# Side-chain replacements in a minibinder against a Methanimicrococcus ADP ribosyltransferase domain-containing protein

Target sequence: MHLDTAIQKSRIEEEIWIYRGVLDISWLNNSQIGGIFTEKAFGSFSIDISHAYQYTNLEKPIIFQIKLNSEMRALYIDKAENEILRPREITYRIVDKRIEKVKGINNEIEIFIIEEVWSD

Starting binder sequence: MTIEQAKEALKKEGLNPDLYYFAPLRYSAPSIIKKYGLDPEKNEVVAAIFEDEDGDLYLIYYLIVNKETGEVKLIPGKSFSKSDFLLNQ

The target was an ADP ribosyltransferase domain-containing protein from Methanimicrococcus sp. Hf6, possibly a single domain of it. The site centred on its strand residues L75 to D78 and N82 to L85, flanked by F42, H51, Y55 and the basic R73 and R88. The 89-residue binder met this surface with strands, loops and helices.

All structures and binding outcomes here are computed predictions, not measurements. Each variant was made from, and compared with, the best design so far, called the reference. Replaced residues always belong to the binder, and the partners they contact to the target.

## 1. Y21E and R26P

Binder strand residue Y21 lay against target F42 and hydrogen-bonded to R88. Loop residue R26 touched target S44 and Y55, sat near the like-charged R20, and hydrogen-bonded to G21, Y55 and E83. With Y21E and R26P, the binder was predicted to grip the target less well. E21 formed a salt bridge with R88, but P26 lost the bonds to G21 and E83. Proline lacks a backbone NH, which may have cost more than the charge changes gained, although neither replacement was tested alone.

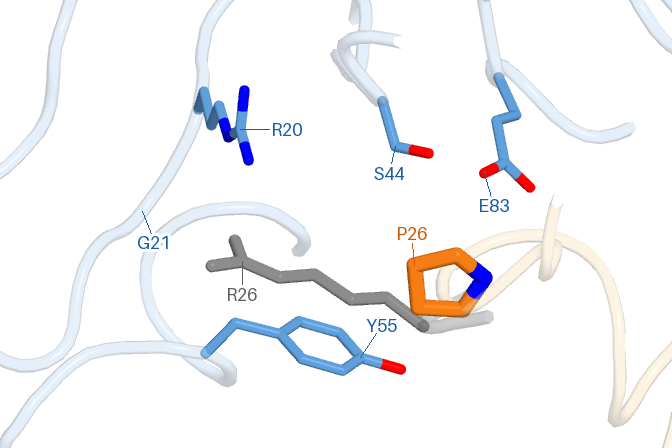
R26P beside target R20, G21, S44, Y55 and E83, with the old side chain gray, the new one orange and target residues blue. Each close-up shows one of several predicted models, with close polar atoms joined by dashes; only those that persist from model to model count as bonds in the text.

## 2. L57I

L57, on the binder's third strand, rested on a hydrophobic patch formed by target F42, L75 and P87. Predicted engagement of the target by the L57I variant fell sharply. The complex could not be modelled with confidence, so its contacts offered no explanation. Isoleucine is as hydrophobic as leucine but branches nearer the backbone, suggesting a problem of shape.

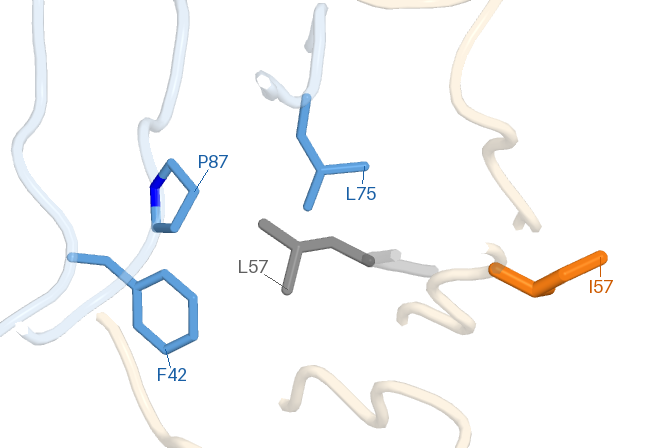
L57I with target F42, L75 and P87.

## 3. A29K and L87Y

A29, in the binder's second helix, only grazed target E83, while L87, in the third, leaned on target I12. Together, A29K and L87Y decreased predicted affinity. K29 came no more into contact with E83, Y87 found no stable partner, and the backbone bond between binder F80 and target Y76 disappeared. Weaker anchoring around the third helix was a plausible cause, though the replacements were not separated.

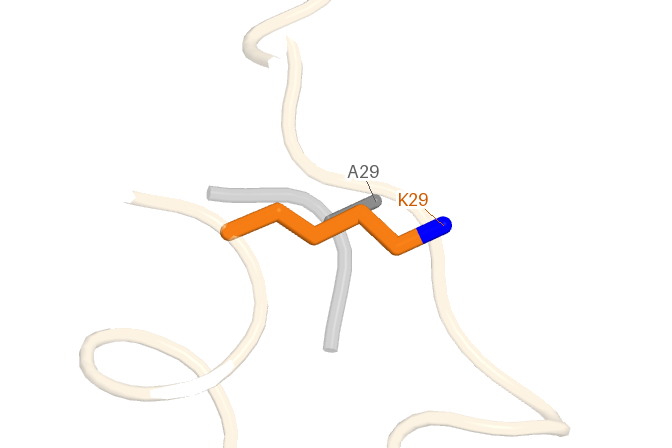
A29K, with no target residue near enough to be drawn.

## 4. K82R and N88A

In the binder's third helix, K82 contacted target Y76 and N88 brushed target K79. With this pair, the binder ended up binding better in the prediction, and the variant became the reference. R82 reached target N69 and S70 and hydrogen-bonded to Y76, while A88 settled against K79. Arginine's broad guanidinium group probably suited this polar edge, but the gain could not be assigned to either replacement.

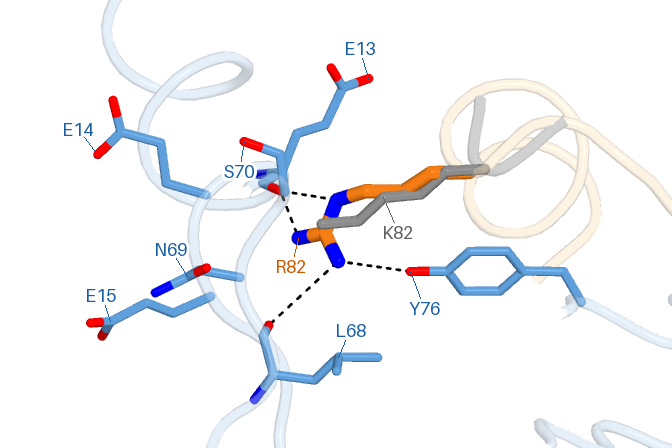
K82R among target E13 to E15, L68 to S70 and Y76.

## 5. F80Y

Binder loop residue F80 made a backbone-to-backbone hydrogen bond with target Y76 and lay along Y76, I77 and K79. With F80Y, the modelled grip was about the same, and the reference was retained. Y80 kept these contacts, and its added hydroxyl apparently found no partner on the target.

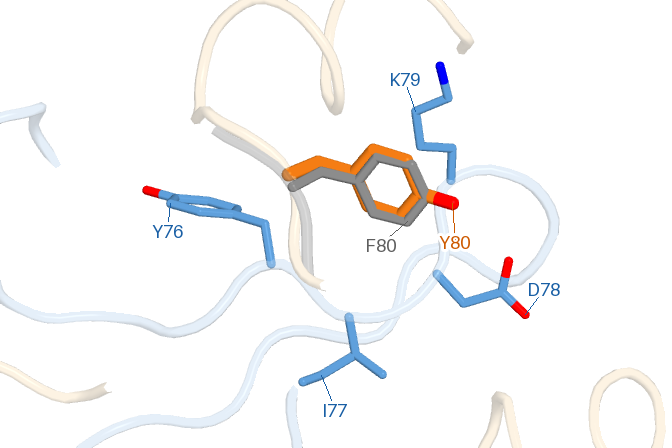
F80Y alongside target Y76, I77, D78 and K79.

## 6. Y27H

Binder loop residue Y27 contacted target S44 to S46, H51, A52, Y55 and E83, with a backbone bond to E83. Predicted engagement by the Y27H variant intensified, and it became the reference. H27 touched less of this surface but added hydrogen bonds to target H51, Y55 and the backbone of E81. The smaller imidazole, able to donate and accept hydrogen bonds, seemed to fit these polar surroundings better.

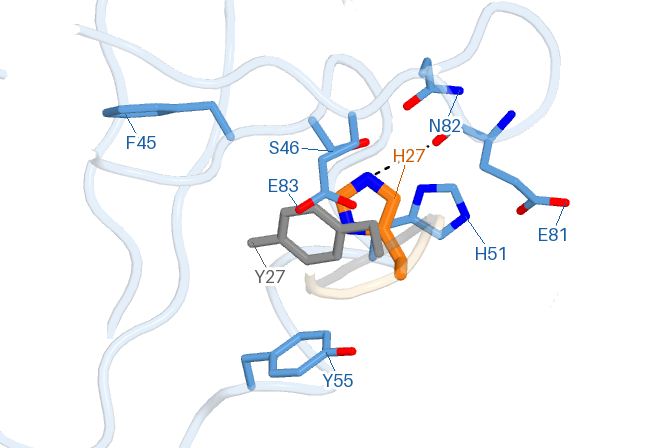
Y27H near target F45, S46, H51, Y55, E81 and E83.

## 7. F85T

F85, in the binder's third helix, was nestled among target Y76, D78, K79, N82 and I84. The F85T change greatly decreased predicted affinity. T85 scarcely reached Y76, and binder H27 lost its bonds to target Y55 and E81. Threonine was probably too small to stand in for the broad aromatic ring.

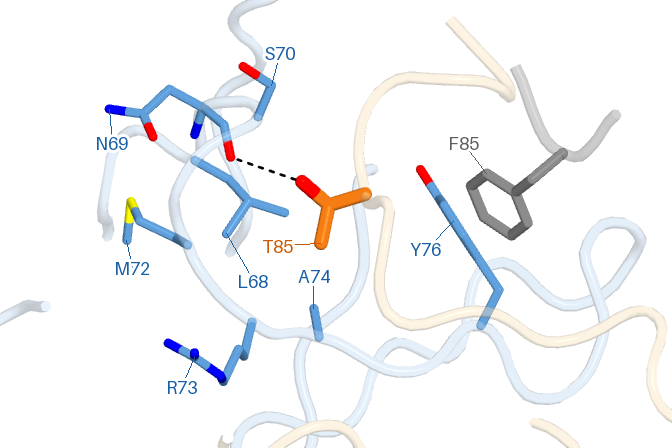
F85T with target L68 to S70, R73, A74 and Y76.

## 8. R82I

In the current reference, binder R82 hydrogen-bonded to the backbone of target I12 and E14 and touched N69, S70 and Y76. As for R82I, the binder ended up with much weaker predicted binding. I82 packed against target L68, A74, Y76 and I84 but made no hydrogen bonds. Hydrophobic contact apparently could not replace the reach of a long, positively charged donor.

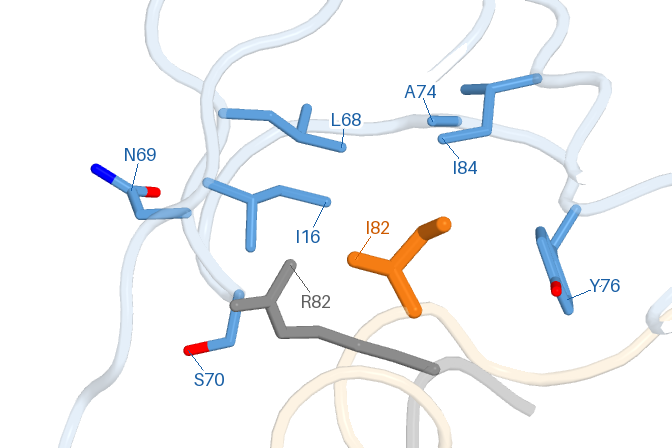
R82I with target I16, L68, N69, S70, A74, Y76 and I84.

## 9. I49V and F85M

I49, on the binder's second strand, touched target F42 and L75, while F85 sat between target Y76 and I84. With I49V and F85M, the binder was predicted to grip far less well. V49 kept its partners, and M85 kept most, exchanging K79 for E83. The contacts therefore explained little. Either the shorter valine or the flexible methionine may have filled its space less snugly.

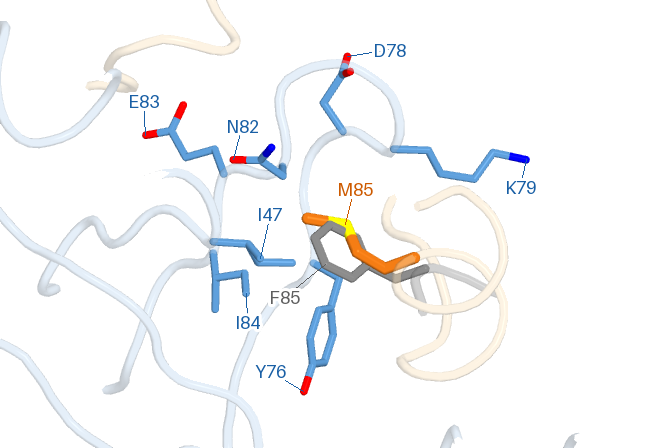
F85M among target I47, Y76, D78, K79, N82, E83 and I84.

## 10. D56W

D56, on the binder's third strand, formed a salt bridge with target R73. Modelled engagement by the D56W variant waned markedly. W56 lay against R73, but the salt bridge was gone, as was the backbone bond from binder D54 to that arginine. R73 seemed to need a charge partner more than an aromatic neighbour.

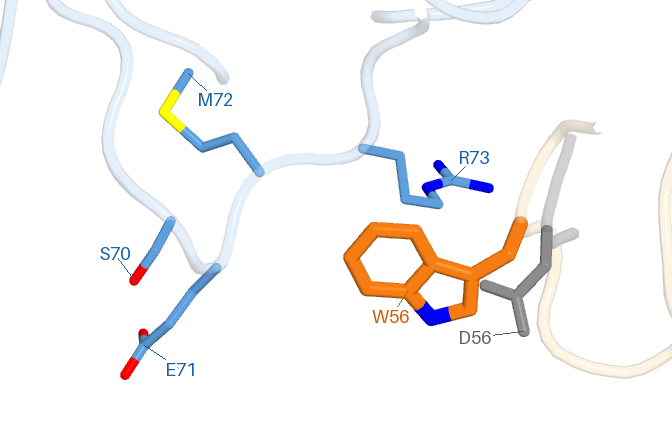
D56W beside target S70, E71, M72 and R73.

## 11. S79L

Binder loop residue S79 made only glancing contact with target L75 and Y76. The S79L change lowered predicted affinity. L79 made no lasting contact, while binder L59 and Y62 lost their hold on target L75 and I77, respectively. The bulkier side chain may have disturbed nearby packing without adding any of its own.

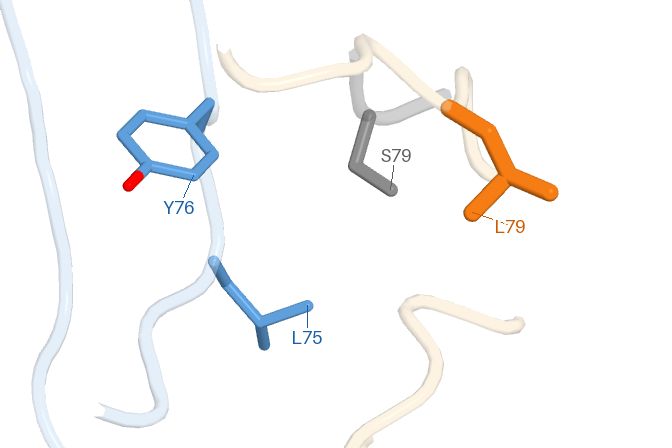
S79L near target L75 and Y76.

## 12. L57A and L59N

On the binder's third strand, L57 covered target F42, L75 and P87, and L59 also touched L75. With L57A and L59N, the binder ended up binding worse in the model. A57 hardly reached the patch and N59 contacted target I77 instead, probably leaving L75 less well covered. The loss was milder than with L57I, hinting that a misfitting branch at position 57 cost more than a gap, although the backgrounds differed.

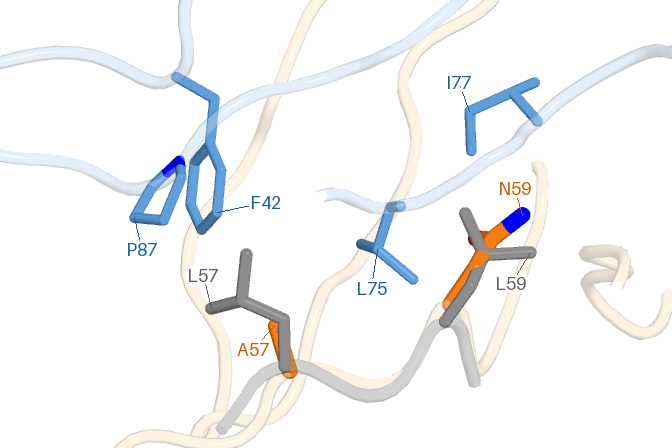
L57A and L59N with target F42, L75, I77 and P87.

## 13. H27P

Binder H27 touched target S46 and hydrogen-bonded to H51, Y55, E81 and E83. With H27P, the predicted grip was far weaker. P27 merely rested on Y55 and E83, with all of those bonds lost. Unlike histidine or tyrosine, proline offers neither a polar side chain nor a backbone NH, which likely accounted for the drop.

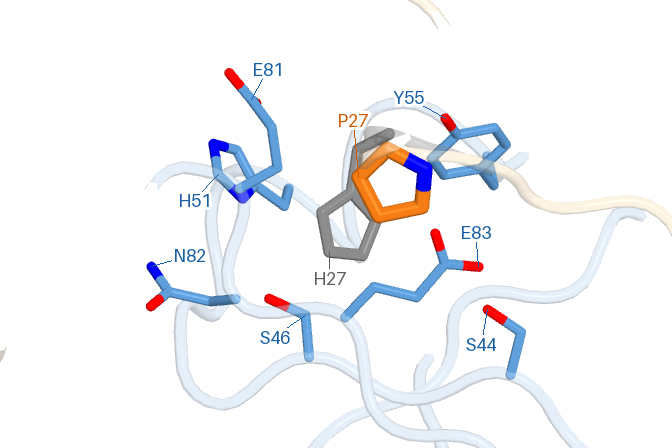
H27P near target S44, S46, H51, Y55, E81 and E83.

## 14. R82D

Binder R82 linked the backbone of target I12 and E14 with N69, S70 and Y76. Computed engagement by the R82D variant dropped steeply. D82 held no consistent contact, and binder L86 lost target I16. Aspartate is short, cannot donate to backbone carbonyls, and may have been repelled by the acidic target stretch E13 to E15.

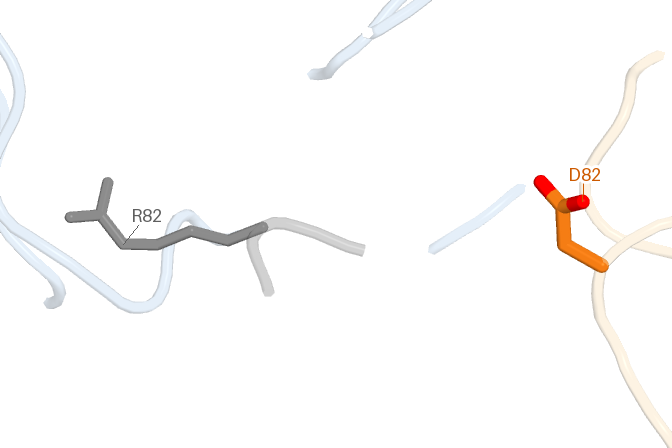
R82D, with no target residue near enough to be drawn.

## 15. S28T and E51M

S28, in the binder's second helix, touched target D78 and hydrogen-bonded to E83 through both backbone and side chain. Binder strand residue E51 formed a salt bridge with target R88. Together, S28T and E51M greatly reduced predicted affinity. No reliable arrangement of the complex emerged. Crowding by threonine's methyl group, loss of the charge pair, or both could have been responsible.

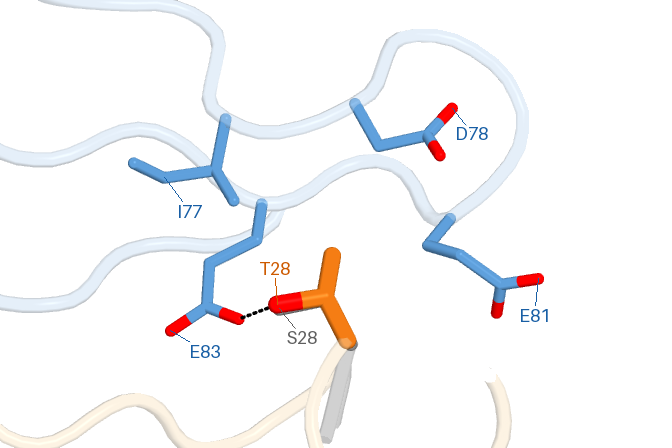
S28T with target I77, D78, E81 and E83.

## 16. S28L

Binder S28 sat against target D78 and offered its hydroxyl to E83. As for S28L, the binder ended up with far poorer predicted binding, and its placement on the target was uncertain. Leucine adds bulk and removes the hydroxyl, suggesting that this acidic spot suited a very small polar residue.

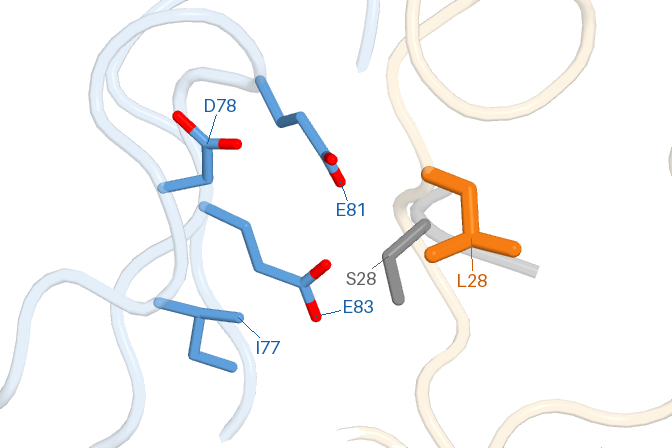
S28L with target I77, D78, E81 and E83.

## 17. F85E

The ring of binder F85 contacted target Y76, D78, K79, N82 and I84. With F85E, the binder was predicted to grip much less well. It shifted on the target, and E85 only skimmed K79. Like threonine and methionine, glutamate lacked the flat hydrophobic ring, and its charge was probably unwelcome near target D78.

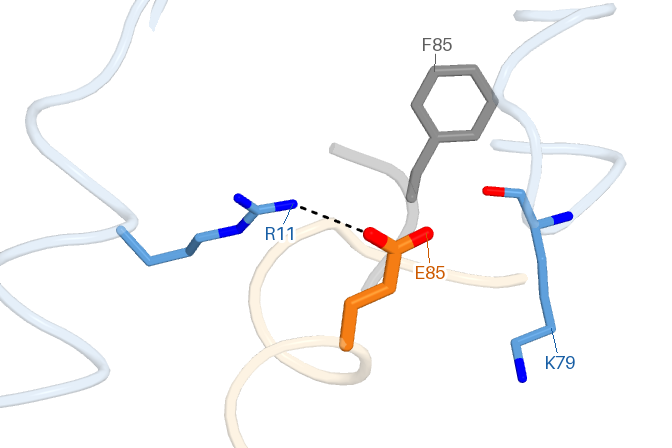
F85E with target R11 and K79.

## The best design and the target's preferences

The best design was variant 6, carrying Y27H, K82R and N88A, with a confidently modelled interface and far better predicted binding than the start.

Final binder sequence: MTIEQAKEALKKEGLNPDLYYFAPLRHSAPSIIKKYGLDPEKNEVVAAIFEDEDGDLYLIYYLIVNKETGEVKLIPGKSFSRSDFLLAQ

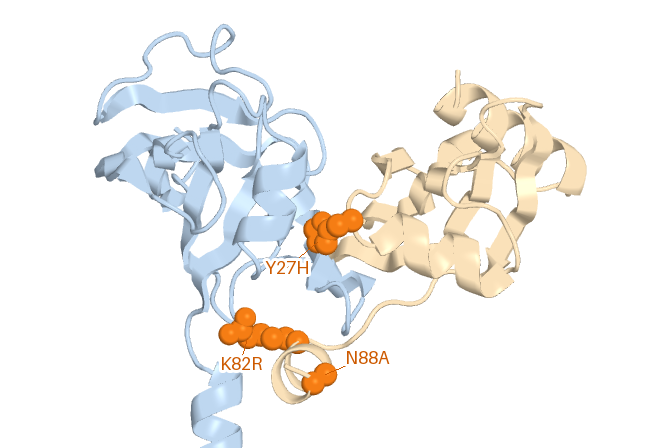
The final complex, with the target pale blue, the binder pale orange and side chains that differ from the start as orange spheres.

The predictions favored a hydrogen-bonding loop and helix start facing target H51, Y55, E81 and E83, with histidine at binder position 27 and serine at 28. They favored leucine at 57, supported by I49 and L59, over the target's F42 and L75 patch, and an acid at 56 opposite target R73. Around target Y76, they favored phenylalanine at 85 and a long basic residue at 82, with arginine and A88 the best pairing tried. Position 80 accepted phenylalanine or tyrosine.

The predictions disfavored proline at 27, bulk at 28 or 79, tryptophan at 56, isoleucine at 57, isoleucine or aspartate at 82, and threonine or glutamate at 85. Evidence for binder positions 21, 26, 29, 49, 51, 59, 87 and 88 came only from paired replacements and remained less certain.